User: The target is a NusG-like N-terminal domain-containing protein from a termite gut metagenome, possibly just one domain of it, and the binder is a nanobody.

Target: MAIQQEFWFITHTESKRELYIGGLLEELNVIHYLPTYIVARQTRNEQYKRIKVPTVNNLLFIKATEENFLALVKNKSYNLCYIKDPDTDLPLTVPDKQMNAFMYLLNRSSRKALILPENNVTKGDNVRITGGDFFGMEEEAVQIGGKTYLTARIPKLFIAGIEISEDHLERLG

Starting nanobody: EVQLVESGGGLVQAGESLRLSCAASGSILRFFYMGWYRQPPGKQREGVAAIIGEDSISYAESVKGRFAISKANAKNTVYLQMNSLRPEDTAVYYCKVNQLAADYWGQGTQVTVSS

Here is the predicted structure of the unmutated complex.
Amino acid sequence: MAIQQEFWFITHTESKRELYIGGLLEELNVIHYLPTYIVARQTRNEQYKRIKVPTVNNLLFIKATEENFLALVKNKSYNLCYIKDPDTDLPLTVPDKQMNAFMYLLNRSSRKALILPENNVTKGDNVRITGGDFFGMEEEAVQIGGKTYLTARIPKLFIAGIEISEDHLERLG
Amino acid sequence: EVQLVESGGGLVQAGESLRLSCAASGSILRFFYMGWYRQPPGKQREGVAAIIGEDSISYAESVKGRFAISKANAKNTVYLQMNSLRPEDTAVYYCKVNQLAADYWGQGTQVTVSS
């Protein structure tokens, strides 16, 4: 079988099925990303358990060839809807560089990322991270509510942000 | 599963050079992040140098001009050339790589710079 180029696609799942669909994709050996964070939840016995919850409800990223991706979406048992690129009416894709930066940013924080629609965020400064867990990243930093966030942008969709210290960034000229 | 093997550490005198290597096995996919951290005695771990993507390179200010990071994609290996070493460069050096959403760390290699 000829190997075609793979792309990162974005889907909406049904409410509260993100983890379930992620598990099915894992069994199928389909590369995917479901951003999650950890919350402590008190049980009935007043014990705490740490559980994973989706960072963005209903959202699941899938890396596949276009053919294989469309086959997944057509499978009604998964009930997935892909997000369209508004300029091309084809499935929206995320370039590998931006997707890798997004995953790198979110994977290093157990805290919930700030997620905002792209056009709700004033453009910030380009920065290089000089310390901490994000050392070496070059991304946009924005000010929101007096706090500084290192961001990763998913074009035409949203910005994800993690709060960082001003001590750990260098603004690029 | 990705496994990392660091090498090249040791004891040297100030002003000398060392070359660290970190070879990754267990995957043939390229890494988004390949880099080096260090932990000086009694201090927190800090970033030293990183290659992000194919050609974006960052250095800590304290090592700029003295250290050079490079990679050999065919060998899945990242290198750190450390020139003009100073006693304050003494630390355990760790390599770190990232593939998809997973981070992998080496076990560390000691670099000791005597005056």
């Amino acid at each position: 079988m000829a190997i075609q180029q793979e792309f990162w696609f974005i889907t909406h799942t049904e409410s509260k099925r993100e983890l379930y669909i992620g598990g099915l994709l894992e069994e199928l050996n389909v590369i995917h990303y479901l951003p999650t964070y950890i919350v402590a939840r008190q049980t009935r016995n007043e014990q705490y358990k740490r559980i994973k919850v989706p960072t963005v409800n209903n959202l699941l990223f899938i890396k596949a060839t276009e053919e294989n991706f469309l086959a997944l979406v057509k499978n009604k048992s998964y009930n997935l809807c892909y997000i369209k690129d508004p300029d091309t009416d084809l499935p929206l894709t995320v370039p590998d560089k931006q997707m890798n930066a997004f995953m790198y940013l979110l994977n290093r924080s157990s805290r919930k990322a700030l997620i905002l629609p792209e056009n709700n965020v004033t453009k910030g400064d380009n920065v290089r991270i000089t310390g901490g867990d994000f050392f070496g990243m070059e991304e946009e930093a924005v000010q929101i509510g007096g706090k500084t966030y290192l961001t990763a942008r998913i074009p035409k969709l949203f910005i994800a942000g993690i709060e960082i210290s001003e001590d750990h960034l260098e603004r690029l000229g | 599963e990705v496994q990392l093997v660091e090498s090249g550490g040791g004891l040297v005198q100030a002003g000398e050079s060392l070359r660290l290597s970190c070879a990754a096995s267990g995957s043939i996919l390229r890494f988004f992040y390949m880099g080096w951290y260090r932990q000086p005695p009694g201090k927190q771990r800090e970033g030293v140098a990183a290659i992000i993507g194919e050609d974006s390179i960052s250095y800590a200010e304290s090592v700029k001009g003295r250290f050079a990071i490079s990679k050999a994609n065919a060998k899945n290996t990242v290198y750190l050339q450390m020139n003009s070493l100073r006693p304050e460069d003494t630390a355990v050096y760790y390599c770190k790589v990232n593939q998809l959403a997973a981070d992998y760390w080496g076990q560390g290699t000691q670099v000791t710079v005597s005056s």

Where is the site?

Expert: It spans a target helix bearing N100, A101, Y104, N107 and R108, a loop and strand from G132 to E139, and nearby W8, I31 and Y33. Numbering is sequential along each chain, including the nanobody. All structures and outcomes here are computed predictions, with nothing measured in a lab.

User: What does Y33I in the binder's CDR1 do?

Expert: Predicted binding is weaker. The tyrosine packs on target Y104 and hydrogen-bonds to the backbone of target F135, whereas the mutant cannot be placed with confidence. Isoleucine has neither ring nor hydroxyl, which may explain the loss.

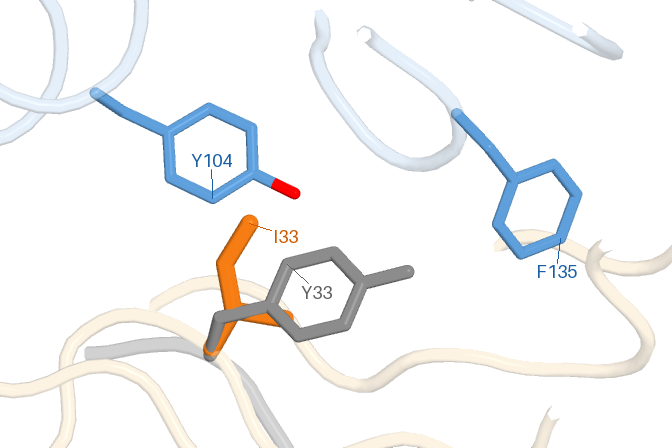
Y33I near target Y104 and F135, with the old side chain gray, the new one orange and target residues blue. In every panel, a dashed line is a polar contact in that particular model; a bond that most other predictions lack is treated as absent in the text.

User: What about Y33R with I52F and Y59N in CDR2?

Expert: The modelled interface deteriorates sharply, leaving no reliable pose. Besides losing the ring at 33, this mutant puts a bulkier group where I52 meets target G136 and changes a tyrosine that only grazes target F135. Their shares cannot be separated.

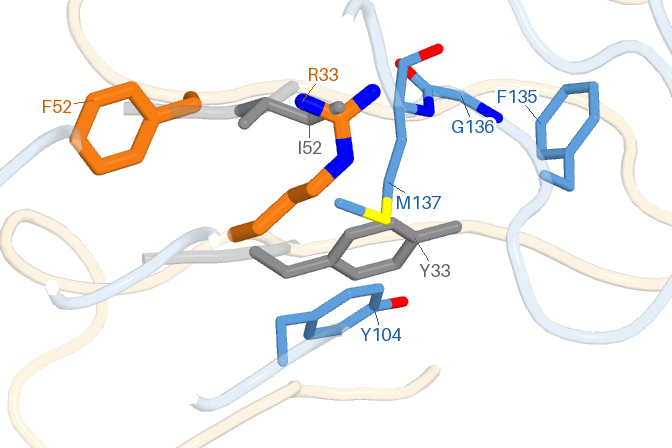
I52F and Y33R laid onto the earlier pose, with target Y104, F135, G136 and M137.

User: And A50G in CDR2?

Expert: It is expected to hurt badly. The alanine's methyl rests on target F135, and without it the binder's position becomes uncertain. That small hydrophobic contact probably matters, though glycine may also loosen the backbone.

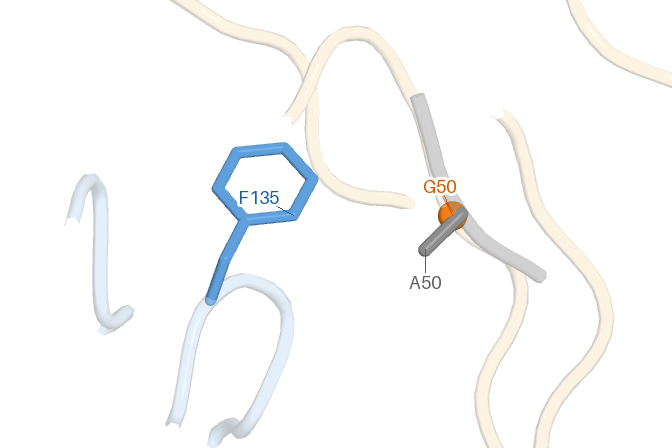
A50G beside target F135.

User: How does F32H in CDR1 fare with A102P in CDR3?

Expert: The modelled interaction gets much weaker, with no dependable arrangement. F32 lies against target N100, A101 and Y104, while A102 hardly reaches target N107. A more polar ring could suit the helix less, or proline could distort CDR3.

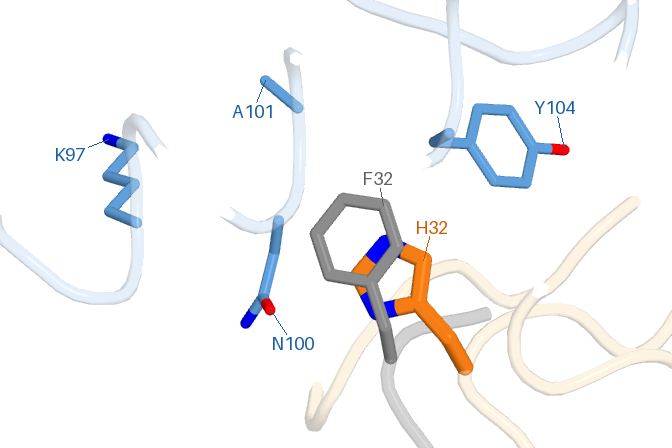
F32H with target K97, N100, A101 and Y104.

User: What happens with S58W in CDR2?

Expert: Predicted binding is far weaker. Serine sits against target G136 and hydrogen-bonds to its backbone. The mutant has no trustworthy pose, plausibly because tryptophan is too large for so close an approach.

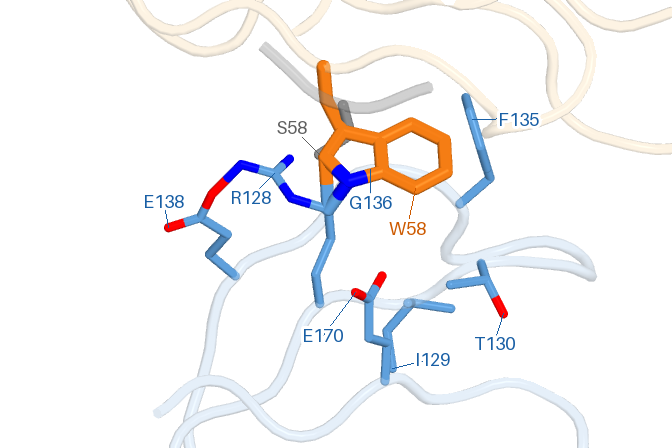
S58W amid target R128, F135, G136 and E138.

User: And L100E in CDR3?

Expert: This replacement is expected to hurt. Leucine packs on target W8 and I31, and with glutamate the docking is unsettled. A carboxylate is probably a poor partner for that hydrophobic patch.

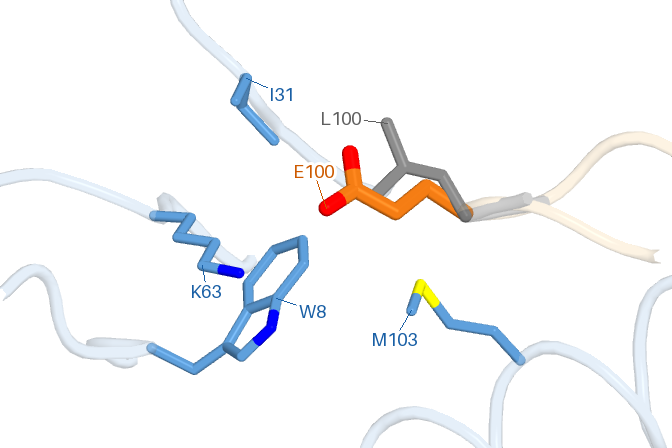
L100E near target W8, I31, K63 and M103.

User: What about A101M and D103Q, both in CDR3?

Expert: The modelled interface deteriorates greatly and no clear pose emerges. Binder A101 touches target Y33 and makes a backbone hydrogen bond to target N107, while D103 forms a salt bridge with target R108. Glutamine removes that charge pairing, a likely cost, although methionine may contribute.

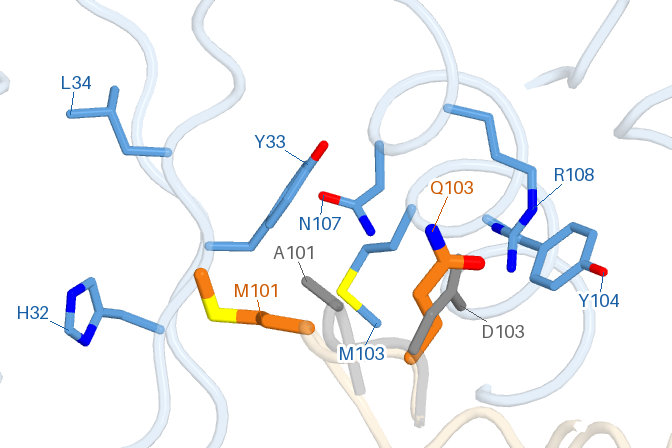
A101M and D103Q laid onto the earlier pose, with target Y33, Y104, N107 and R108.

User: How about A50D with S56D in CDR2?

Expert: The pair is expected to hurt severely, and the placement is unreliable. One aspartate replaces the methyl on target F135, and the other replaces a serine brushing target E138. Burying a charge or bringing two acids together could each be costly.

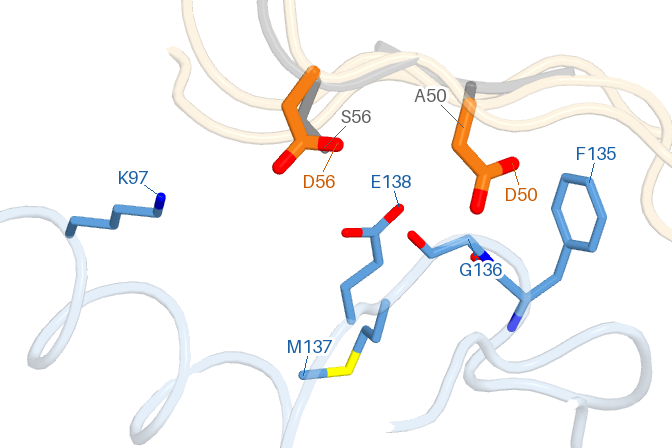
S56D and A50D laid onto the earlier pose, with target F135, G136 and E138.

User: What do F32L and I52S do?

Expert: Predicted binding is much weaker, with the complex poorly defined. The ring against the target helix goes, as does the hydrophobic side chain on target G136. Either could account for it.

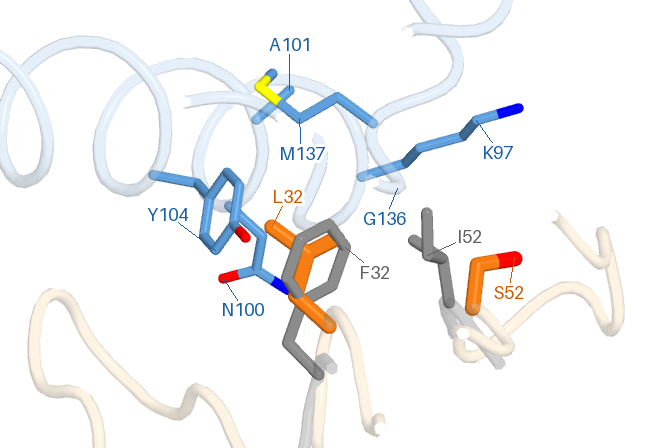
F32L and I52S with target N100, A101, Y104 and G136.

User: And F32Y with A101E?

Expert: The modelled interaction gets stronger, so this mutant becomes the working design. Y32 keeps a ring on target N100 and Y104, though contact with target A101 drops out here. E101 retains the packing on target Y33 and the backbone bond to N107. No new contact explains the gain, and neither replacement can be credited alone.

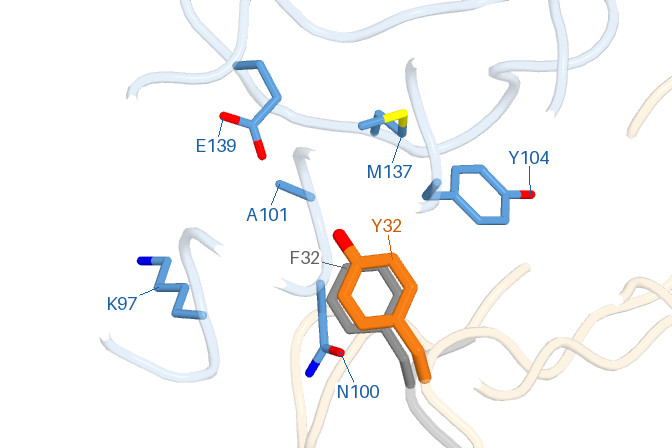
F32Y near target N100, A101 and Y104.

User: From there, what about Y33F with L100R?

Expert: Predicted binding is about the same, and the working design stays. F33 still packs on target Y104 but loses the bond to the F135 backbone. R100 keeps target I31, reaches M103 and adds a backbone bond to N107. The changes may offset each other, or both may be mild.

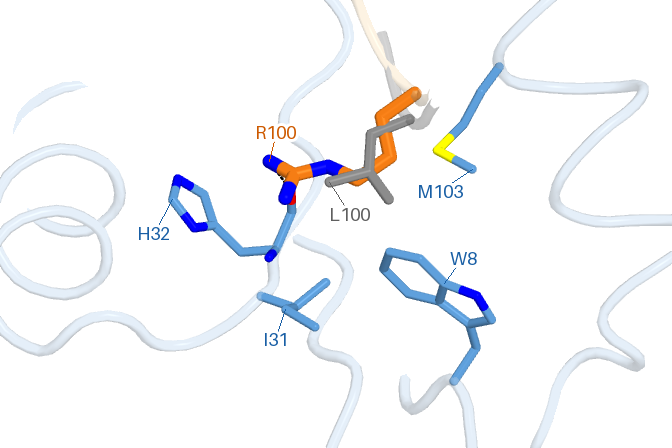
L100R with target W8, I31, H32 and M103.

User: What does I52V do alone?

Expert: The modelled interface improves, and V52 is carried forward. Valine stays on target G136 but no longer touches M137. Meanwhile binder S56 gains a hydrogen bond to target E138, and binder K64 is no longer close to the like-charged target R128. The shorter side chain may let CDR2 settle more comfortably.

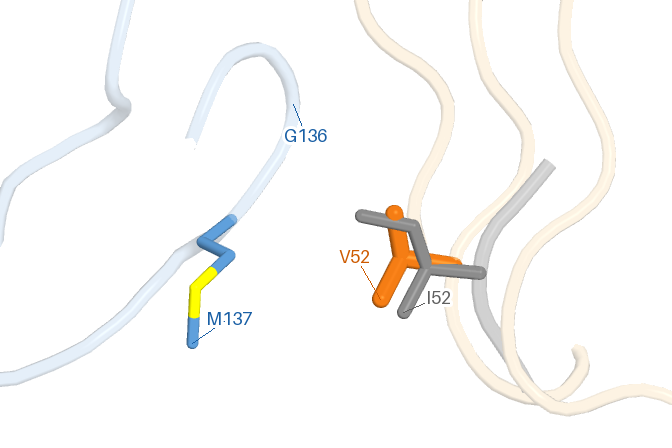
I52V beside target G136 and M137.

User: How do N98R and L100I in CDR3 fare?

Expert: The modelled interaction gets far weaker, with no convincing pose. N98 packs on target Y104, and L100 on target I31. Arginine adds bulk and positive charge near a helix already bearing R108, while isoleucine branches closer to the backbone, so either might disturb the fit.

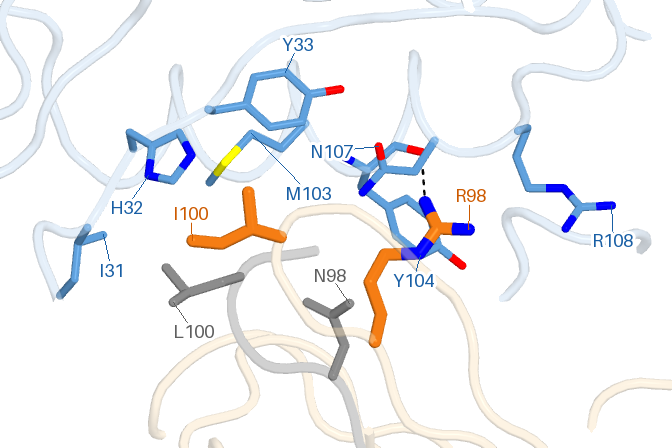
N98R and L100I with target I31, Y33, Y104 and R108.

User: And I57L in CDR2 with D103A?

Expert: They are expected to hurt a great deal. Position 57 only skims target R128 with either side chain, but A103 loses the salt bridge to target R108 and makes no lasting contact. That points to the missing aspartate, without isolating it.

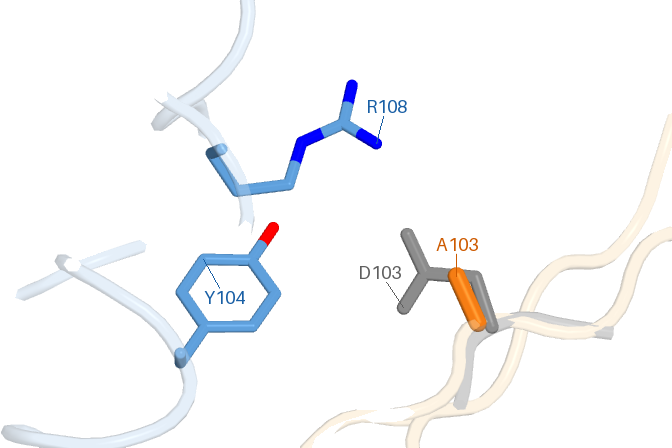
D103A near target Y104 and R108.

User: What about Y33K, Y59I and, in CDR3, K96R?

Expert: Predicted binding is much weaker, and the binder's orientation is in doubt. Lysine removes the ring between target Y104 and F135, while Y59 has little contact to lose. K96 hydrogen-bonds to Y104 close to target R108, where arginine keeps the like charge and adds bulk. No single cause is established.

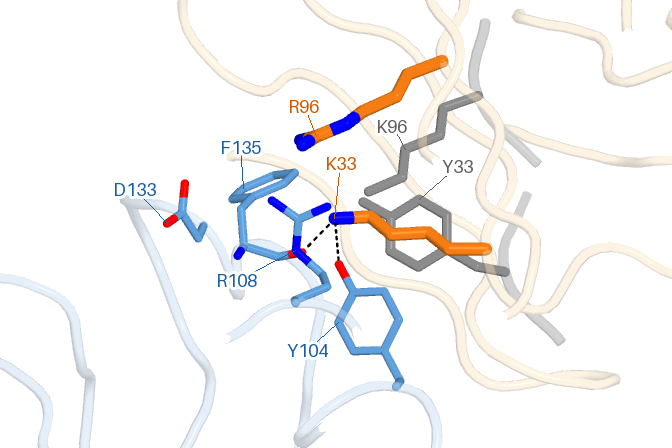
Y33K and K96R with target Y104, R108, D133 and F135.

User: How does Y32R with D103E turn out?

Expert: The modelled interface deteriorates markedly, without a credible pose. In the working design Y32 covers target N100, A101 and Y104, and D103 pairs with target R108. Arginine gives up the aromatic ring, and glutamate, though still acidic, may be too long for that pairing.

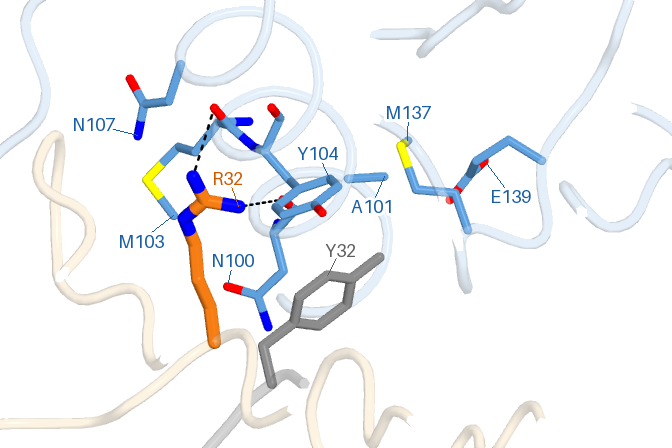
Y32R among target N100, A101, Y104 and E139.

User: What about Y33W, S56Q and E101G together?

Expert: Predicted binding is stronger, and all three enter the working design. W33 keeps the packing on target Y104 and the bond to the F135 backbone, and also hydrogen-bonds to Y104. Q56 trades serine's bond to target E138 for packing on it, plus a bond to the G136 backbone. G101 gives up target Y33 but keeps its backbone bond to N107.

Elsewhere, binder framework Y37 gains hydrogen bonds to the backbone of target G132 and D133, while binder S58 loses contact with target R128. A closer fit along the target loop may underlie the shared gain.

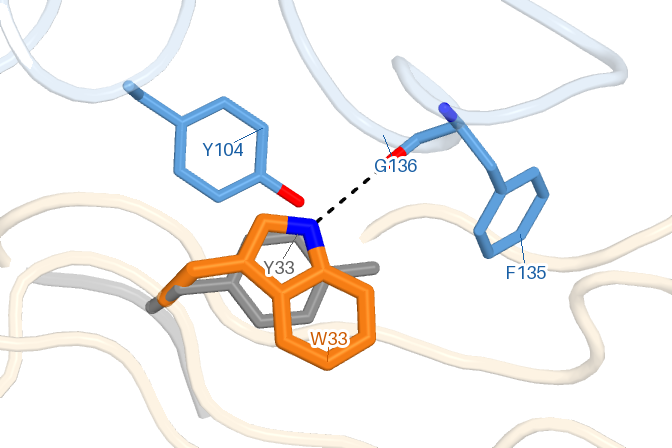
Y33W with target Y104, F135 and G136.

User: And Y32W with K96F?

Expert: The modelled interaction gets much weaker. W32 touches target K97 and N100, leaving A101 and Y104, and F96 cannot make lysine's hydrogen bond to Y104. Binder W33 loses its bond to target F135, and V52 leaves G136. New contacts, including W33 on target M137 and Y37 with target R108, apparently do not compensate for a shifted fit.

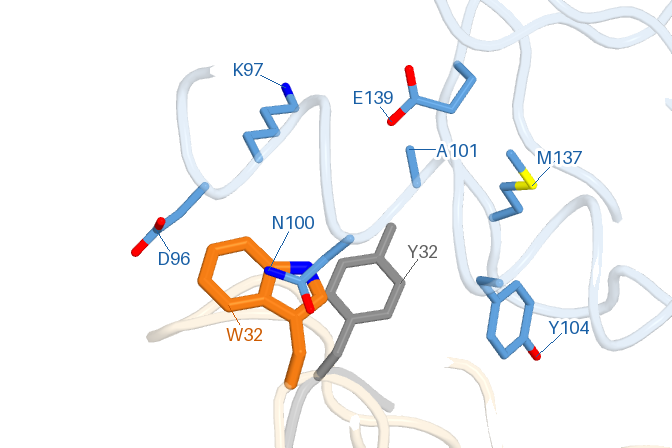
Y32W near target K97, N100, A101 and Y104.

User: Which design is best overall?

Expert: The one carrying F32Y, Y33W, I52V, S56Q and A101G relative to the start. Its predicted binding is far stronger, and its modelled interface is confident.

Final nanobody: EVQLVESGGGLVQAGESLRLSCAASGSILRFYWMGWYRQPPGKQREGVAAIVGEDQISYAESVKGRFAISKANAKNTVYLQMNSLRPEDTAVYYCKVNQLGADYWGQGTQVTVSS

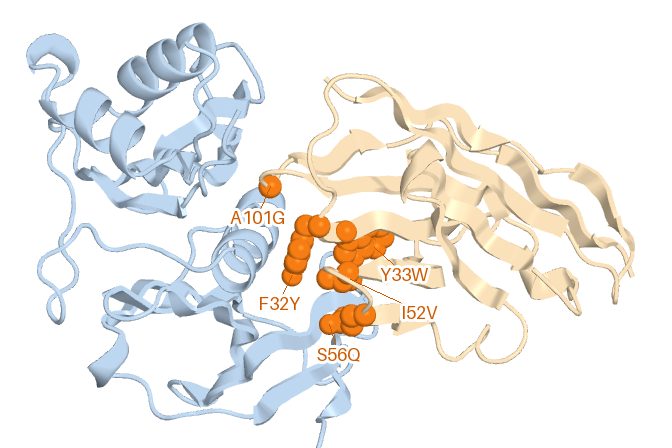
The whole final complex, target pale blue and binder pale orange, with side chains that differ from the start as orange spheres.

User: So what does this target want from a binder?

Expert: The predictions favor aromatic rings against the helix around target Y104: tyrosine at binder 32 and tryptophan at 33, supported by K96 and N98. They favor aspartate at 103 for target R108 and leucine at 100 for target W8 and I31, though arginine there is tolerated alongside Y33F. Binder 101 bonds through its backbone and can do without a side chain.

Along target G132 to E138, they favor compact hydrophobic residues, A50 and V52, a small residue at 58, and backbone hydrogen bonds from W33, Y37 and Q56.

The clearest things to avoid are isoleucine at 33, glycine at 50, tryptophan at 58 and glutamate at 100. Losing the ring at 32 or replacing K96 or D103 also looks unfavorable, though that evidence comes only from combined replacements.